The starting design was a 69-residue minibinder that laid two helices against its target, a phosphotyrosine protein phosphatase I domain-containing protein from mosquitoes (Culicidae).

Target sequence: MKVLFVCIGNSCRSPMAESVLKSMASEHGLTDWYVDSAALREWNVGRGPEERALAVLAEHGLTSDHVGRLIRADDFRQFDYVFGMDESNVADLLHRAPVDGRAKIELLGNYRGKELDRIIIDPYFEHGIHGFRRCFDQIMICCANFIKTHGRTGQ

Starting binder sequence: NKESKKMLRKMLWFYRSLRAELQEAQRRLRAGIEPRAAREEIKFVQHDMRQQRRHIRRQRAYIAREAAQ

The two are predicted to dock like this:
Amino acid sequence: MKVLFVCIGNSCRSPMAESVLKSMASEHGLTDWYVDSAALREWNVGRGPEERALAVLAEHGLTSDHVGRLIRADDFRQFDYVFGMDESNVADLLHRAPVDGRAKIELLGNYRGKELDRIIIDPYFEHGIHGFRRCFDQIMICCANFIKTHGRTGQ
Amino acid sequence: NKESKKMLRKMLWFYRSLRAELQEAQRRLRAGIEPRAAREEIKFVQHDMRQQRRHIRRQRAYIAREAAQ
């Protein structure tokens, strides 16, 4: 399974999602899973995740050494899933997808389960860390449900 | 405070970046380079610019409230 998380800057939501799913996949013995993240805009290219994203990950014993990068056309050929965090992300991804792309493009929030909010709102412009914790909690639920749906259970 | 003003400067930087993207897509459209793709890109960038203007407006109001304390 190859999963790419995408948000506008690749500094907040998508690196958190990458770290969470990598950790969960490892815990479930899904060693053939590949997880990455990318940006729709160049704003954070070459830089690590935003400090509040790193702080929230650390609260849960997680880290990220991700370096922000733009999404590429080849990502749609190499990944099984390309997740947007909000409707604008998904619309932009659908526009960028090449004709020969094979990735399923959808909202990560489609996997929300009991969580009511389908949209993982960009926390960058909110004050403090609360918006980042909210996004993390949404991401945790969605990634857990994604593994429940797609993880191998033949064991 | 200085952290609130720093955030506003970042918001303004992001807006200028979006404006540059819009200008580039508009140049491609005028030049006839992938005009359908350029038109769609203009729509996405304009949407993001509208959202960024909302963020800037809210941040300016927040800074004004801080100054009134």
């Amino acid at each position: 399974m190859k999963v790419l998380f995408v948000c506008i800057g690749n500094s907040c939501r998508s690196p958190m999602a990458e770290s969470v799913l990598k950790s969960m996949a490892s815990e479930h013995g899904l060693t053939d899973w590949y997880v990455d993240s990318a940006a729709l805009r160049e704003w954070n290219v070459g830089r690590g995740p935003e400090e509040r994203a790193l702080a929230v990950l650390a609260e849960h014993g997680l880290t990220s050494d991700h370096v922000g990068r733009l999404i590429r056309a080849d990502d749609f050929r190499q990944f099984d899933y390309v997740f947007g965090m909000d409707e604008s992300n998904v619309a932009d991804l659908l526009h960028r997808a090449p004709v020969d792309g094979r990735a399923k493009i959808e909202l990560l929030g489609n996997y929300r389960g009991k969580e009511l909010d389908r949209i993982i709102i960009d926390p960058y412009f909110e004050h403090g860390i609360h918006g980042f914790r909210r996004c993390f909690d949404q991401i945790m639920i969605c990634c857990a449900n994604f593994i429940k749906t797609h993880g191998r259970t033949g064991q | 405070n200085k952290e609130s003003k720093k955030m506003l400067r970042k918001m303004l930087w992001f807006y200028r970046s979006l404006r540059a993207e819009l200008q580039e897509a508009q140049r491609r459209l005028r030049a006839g380079i992938e005009p359908r793709a350029a038109r769609e890109e203009i729509k996405f960038v304009q949407h993001d610019m509208r959202q960024q203007r909302r963020h800037i407006r809210r941040q300016r109001a927040y800074i004004a409230r801080e100054a009134a304390q």

On helix 1, the binder's M11, F14, S17, L18 and E21 faced target loops carrying R41, W43, Y124 and F125. Helix 2 ran from a helical patch of the target (A91, D92 and H95) past its R41 to its F125 and H127. All structures and effects described here were computed with a structural model, so they are plausible predictions that no measurement has verified.

The first mutant was F44→K, replacing a helix 2 ring that rested on target A91, D92 and H95. With it in place, the binder was predicted to bind about as before. The lysine hydrogen-bonded to target S88 and touched D92, but approached the target's positively charged R41, so gains and costs may have cancelled. The starting design remained the parent, the best design so far on which each mutant was built.

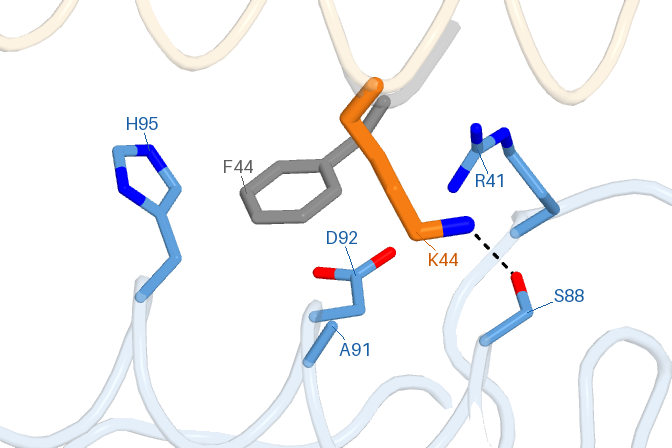
F44→K beside target R41, S88, A91, D92 and H95, with the old side chain gray, the new one orange and target residues blue. Only one of the repeated predictions is pictured each time, with dashes for its possible hydrogen bonds; only those that persist from model to model count as bonds in the text.

E41→H changed a helix 2 glutamate that only grazed target H95. For this mutant, predicted binding was higher. The histidine lay against H95 and hydrogen-bonded to it, while binder D48 gained a hydrogen bond to target S88 and binder E40 left H95. A ring able both to pack and to hydrogen-bond probably suited this spot. The mutant became the parent.

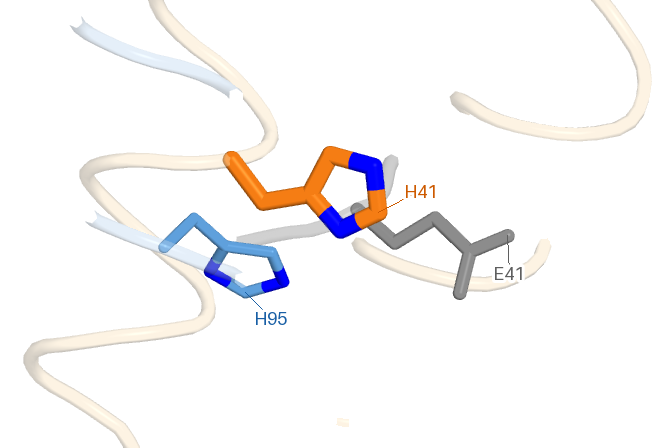
E41→H beside target H95.

R28→Q removed a helix 1 charge at the fringe of target H95. The model's reading was probably no real difference in affinity. The glutamine found no lasting partner, suggesting that the position contributed little, and the parent was kept.

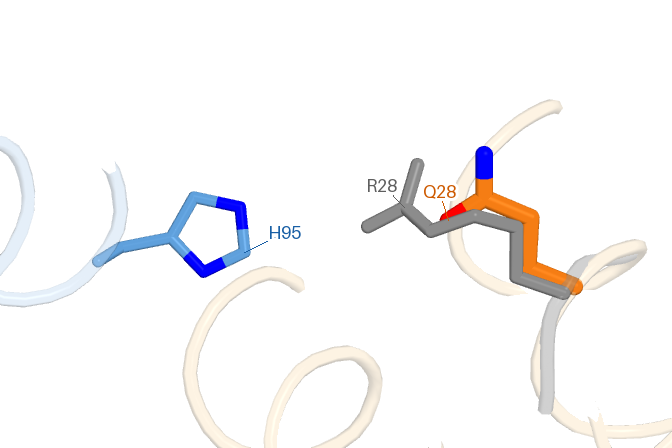
R28→Q with target H95.

D48→H replaced the helix 2 aspartate that hydrogen-bonded to target S88 and, in the starting design, formed a salt bridge with target R41. Against the parent, it was predicted to bind far worse. The mutant could not be placed reliably on the target, so its contacts were unknown. A small acid plausibly fitted beside the arginine where a bulkier, mostly neutral ring did not.

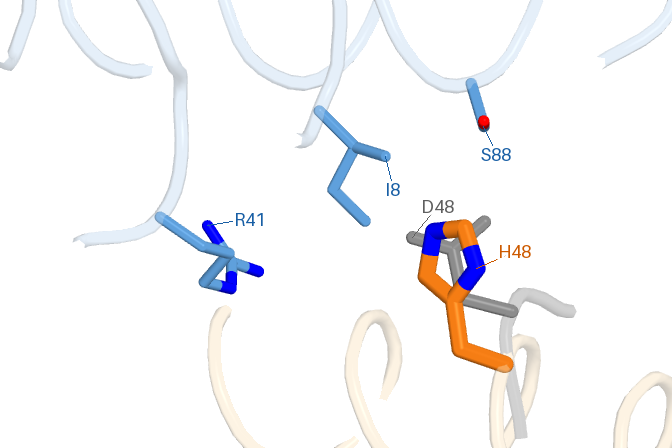
D48→H with target I8, R41 and S88.

Y62→A trimmed a tyrosine, late in helix 2, that leaned on target H127. The predicted direction for binding was downward. Alanine made no stable contact, and binder Q59 lost its hydrogen bond to H127. The tyrosine may therefore have supplied packing while also steadying a neighbouring polar contact.

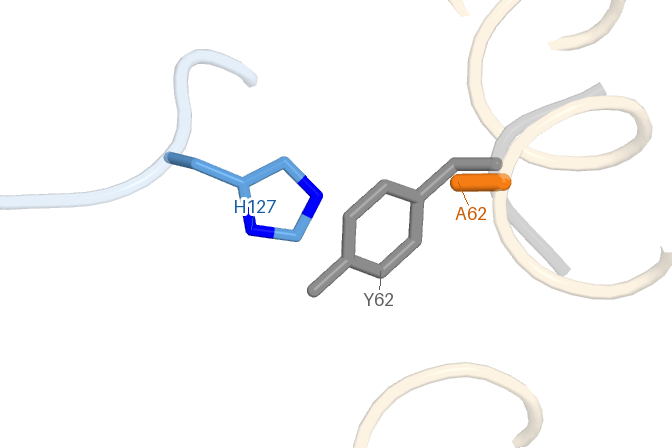
Y62→A with target H127.

F14→M altered the helix 1 residue nestled among target W43, Y124 and F125. It pushed modelled binding sharply upward. Methionine kept all three partners and added a backbone hydrogen bond to W43. Among other shifts, binder S17 moved from target W43 to E42, and binder L18 settled against target R41. A flexible chain probably fitted among these aromatics better than a rigid ring. This mutant, carrying E41→H/F14→M, became the parent.

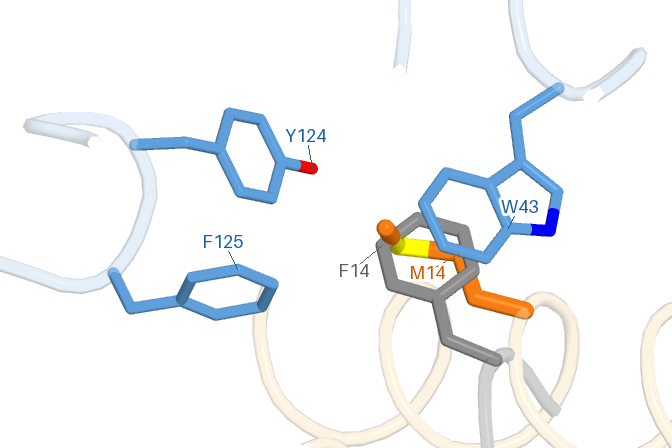
F14→M among target W43, Y124 and F125.

K10→W put a large ring on helix 1, where lysine had just brushed target Y124. With this mutation, the binder was expected to hold the target more loosely. Tryptophan made only glancing contact with target R47 and Y124, so its bulk bought little packing. The contacts did not explain the loss itself.

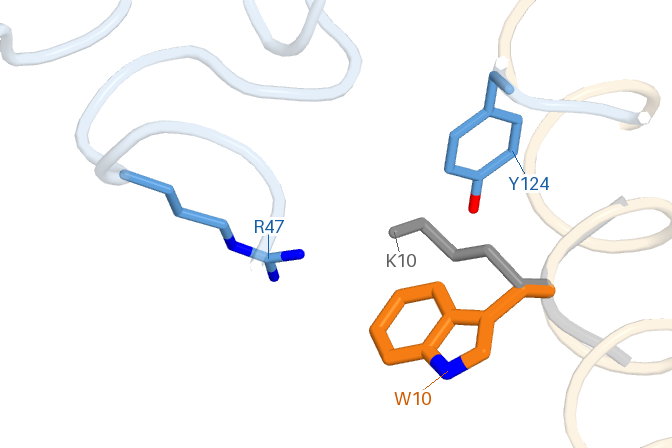
K10→W with target R47 and Y124.

L18→P replaced a helix 1 leucine lying against target R41 and W43. Here, computed binding was much lower. Proline scarcely reached either residue, and helix 2 contacts around target H95 rearranged. Proline lacks the backbone hydrogen that a helix uses for bonding, so distortion probably compounded the lost packing.

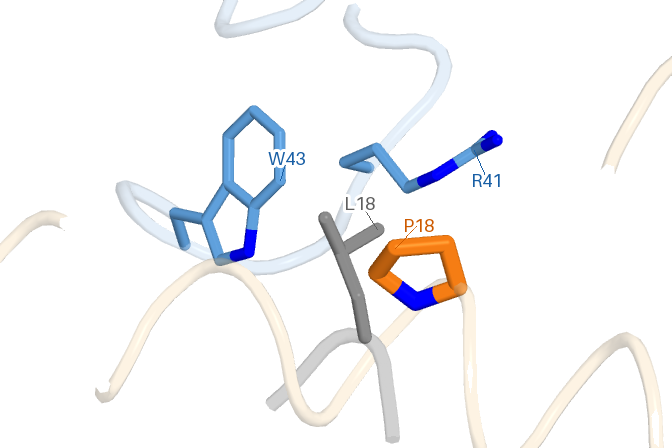
L18→P with target R41 and W43.

W13→K exchanged a helix 1 tryptophan that touched target W43. The likeliest reading of the prediction was no real change in affinity. The lysine gave up that contact and sat near the like charge of target R47, which suggested that the tryptophan's packing was dispensable.

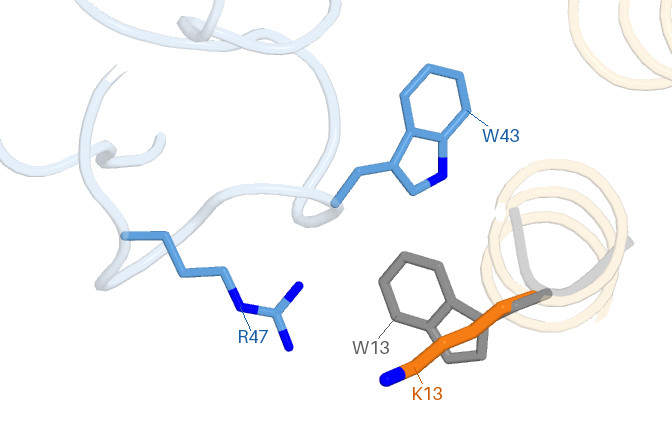
W13→K with target W43 and R47.

H55→S shortened a helix 2 residue resting on target F125. Compared with the parent, it bound worse in the model. Serine still touched F125, but helix 1 contacts shifted: binder M14 lost its backbone hydrogen bond and binder L18 left target R41, although new hydrogen bonds formed nearby. The small side chain may have covered F125 less well.

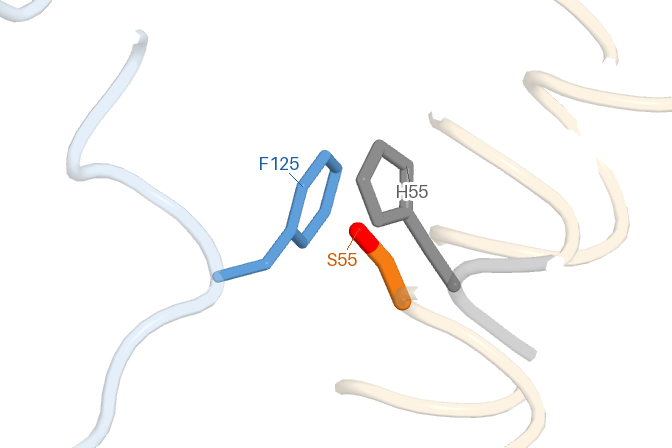
H55→S beside target F125.

F44→L put an aliphatic side chain where the ring met target A91, D92 and H95. Predicted binding moved in neither direction to any real extent. Leucine reached the same three residues, implying that this patch did not require an aromatic partner. The parent kept F44.

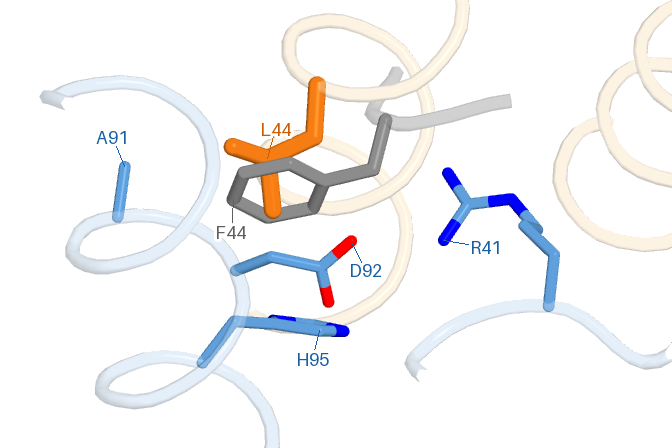
F44→L with target R41, A91, D92 and H95.

W13→I again removed the binder ring that lay on target W43. In essence, it left expected binding where it was. Isoleucine had no persistent contact with the target. Two quite different replacements had now been tolerated, strengthening the inference that binder position 13 was peripheral.

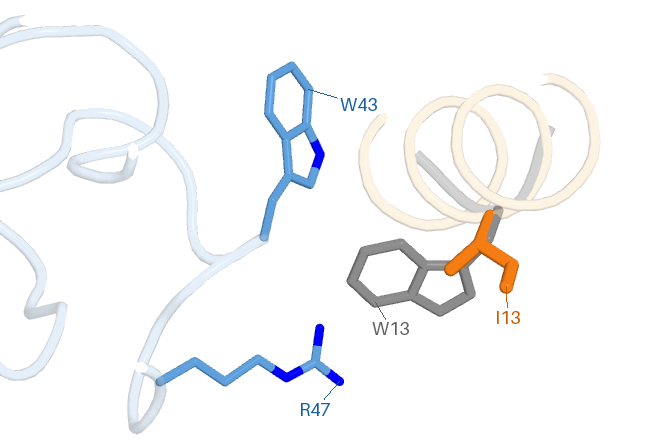
W13→I with target W43 and R47.

F44→W enlarged the ring facing target A91, D92 and H95. Once it was introduced, the binder was predicted to bind far more loosely. Tryptophan hydrogen-bonded to target D92 and still touched H95, but lost A91, and several helix 1 contacts changed. It was probably too large to sit well against the target helix, a cost that the added hydrogen bond could not repay.

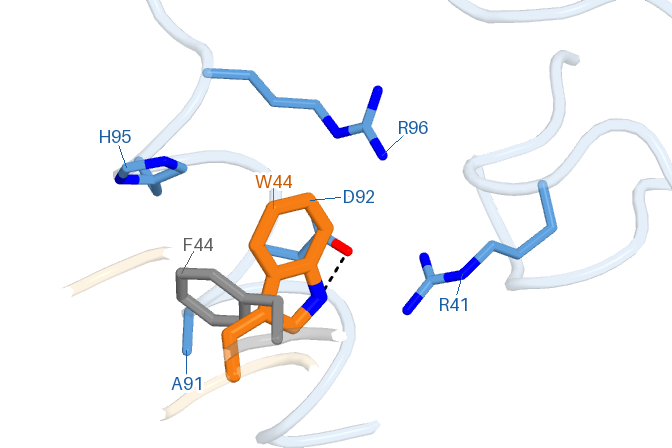
F44→W with target R41, A91, D92, H95 and R96.

F44→I placed a beta-branched side chain at the same site, where phenylalanine covered target A91, D92 and H95. For this mutation, modelled binding was higher. Isoleucine kept those partners. Binder S17 returned to target W43 and binder E21 packed against target R41, while binder M14 lost its backbone hydrogen bond. Since leucine had reached the same patch without a predicted gain, shape probably mattered more than hydrophobicity alone. The parent now carried E41→H/F14→M/F44→I.

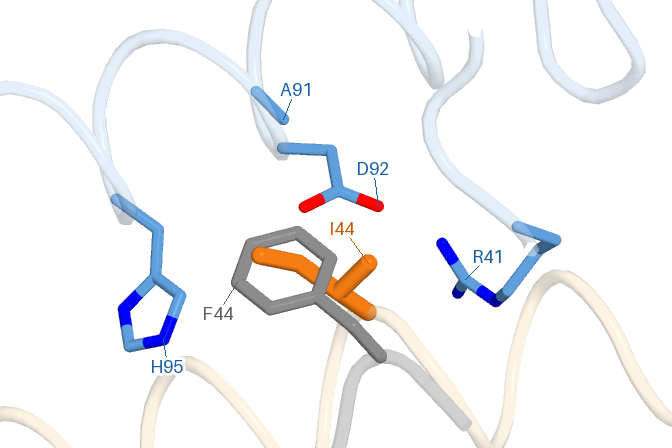
F44→I with target R41, A91, D92 and H95.

M11→F changed a helix 1 methionine that lay against target F125. Judging from the model, affinity was probably little different. The ring reached target Y124 as well as F125, while binder M7 moved from target Y124 to H127. The packing seemed to have been redistributed without net benefit, and the mutation was not carried forward.

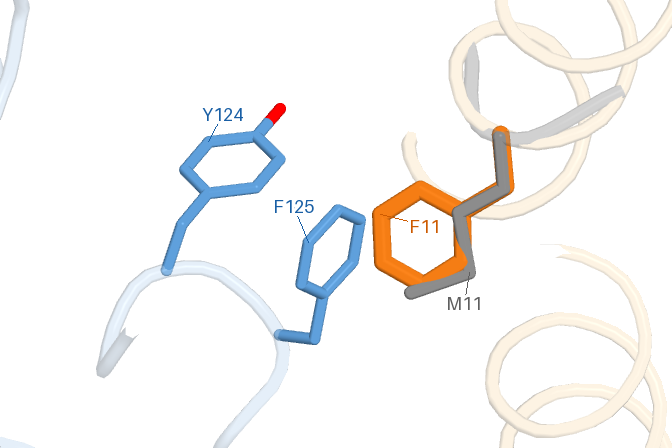
M11→F beside target Y124 and F125.

L18→K introduced a charge where leucine contacted target R41 and W43. Relative to the parent, it was computed to bind far worse. Lysine held on to W43 but no longer packed against R41, an unwelcoming neighbour for another positive charge. Lysine is comfortable in helices, so this result suggested that the proline mutant had also suffered from losing leucine's nonpolar packing.

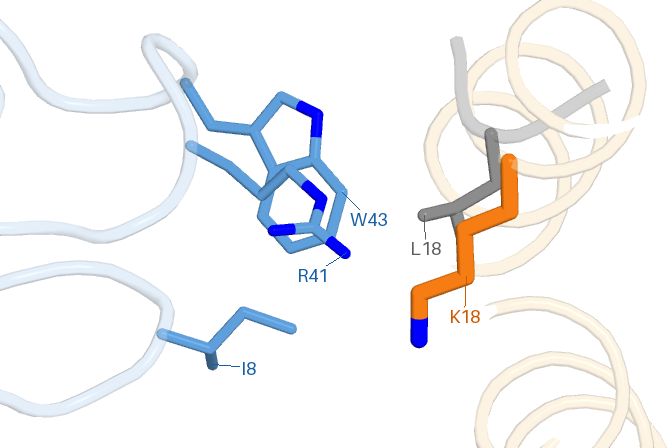
L18→K with target I8, R41 and W43.

H55→L made the binder residue against target F125 purely nonpolar. The forecast for binding pointed downward. Leucine still met F125, but binder Q52 lost that contact and binder M14 lost target Y124, even as binder M7 and K10 gained contacts on this loop. With both serine and leucine falling short, histidine's flat, polar ring may have helped to seat the surrounding residues.

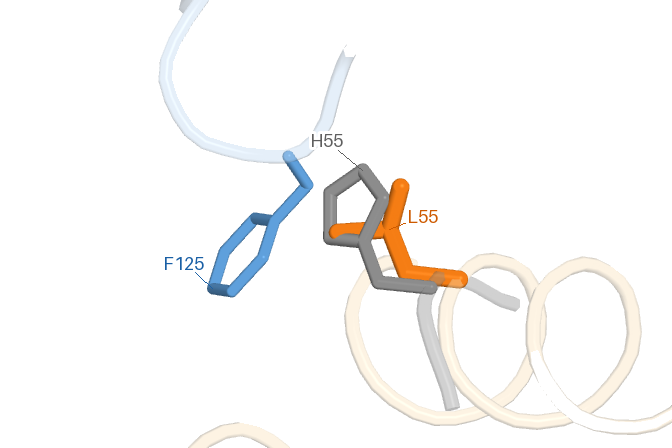
H55→L beside target F125.

A37→R lengthened a helix 2 residue that hardly reached target H95. Overall, it pushed predicted binding neither up nor down. Arginine lay along H95 and hydrogen-bonded to its backbone, and binder E40 also gained a hydrogen bond to H95. However, binder H41 lost its packing there and binder I44 lost target A91, so the new contacts apparently just displaced old ones. The parent was retained.

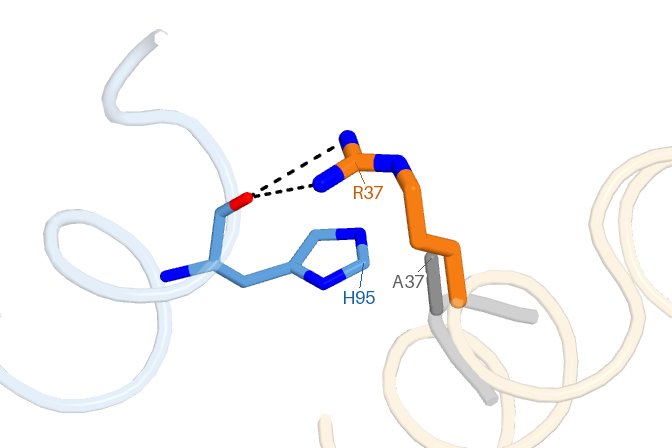
A37→R beside target H95.

The best design of the series was F14→M/E41→H/F44→I. It was predicted to bind far better than the starting design, and its interface was modelled with confidence.

Final binder sequence: NKESKKMLRKMLWMYRSLRAELQEAQRRLRAGIEPRAAREHIKIVQHDMRQQRRHIRRQRAYIAREAAQ

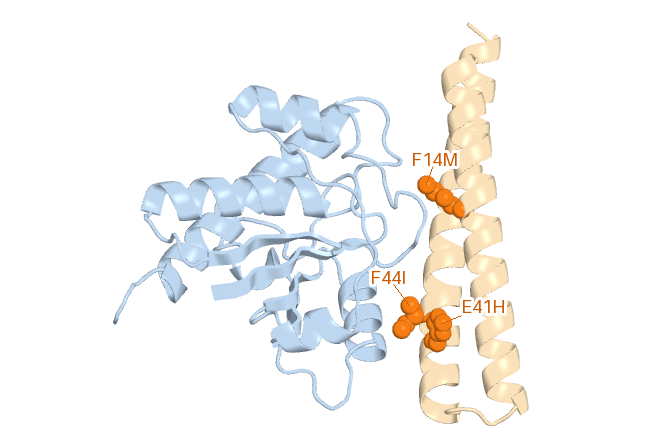
The final complex, with the target pale blue, the binder pale orange and the side chains from F14→M/E41→H/F44→I as orange spheres.

On helix 1, the predictions favored a flexible, nonpolar methionine at binder position 14, among target W43, Y124 and F125, and a leucine at position 18 against target R41 and W43. On helix 2, they favored histidine at 41 beside target H95, a compact isoleucine at 44 on target A91, D92 and H95, and aspartate at 48 between target R41 and S88. Rings were preferred further along, with histidine at 55 on target F125 and tyrosine at 62 on target H127.

Binder positions 11, 13, 28 and 37 tolerated the replacements tried, and extra contacts there brought no predicted gain. The changes that the predictions argued against most strongly were proline or lysine at 18, tryptophan at 44 and histidine in place of the acid at 48. They also disfavored tryptophan at 10 and the loss of either ring at 55 or 62.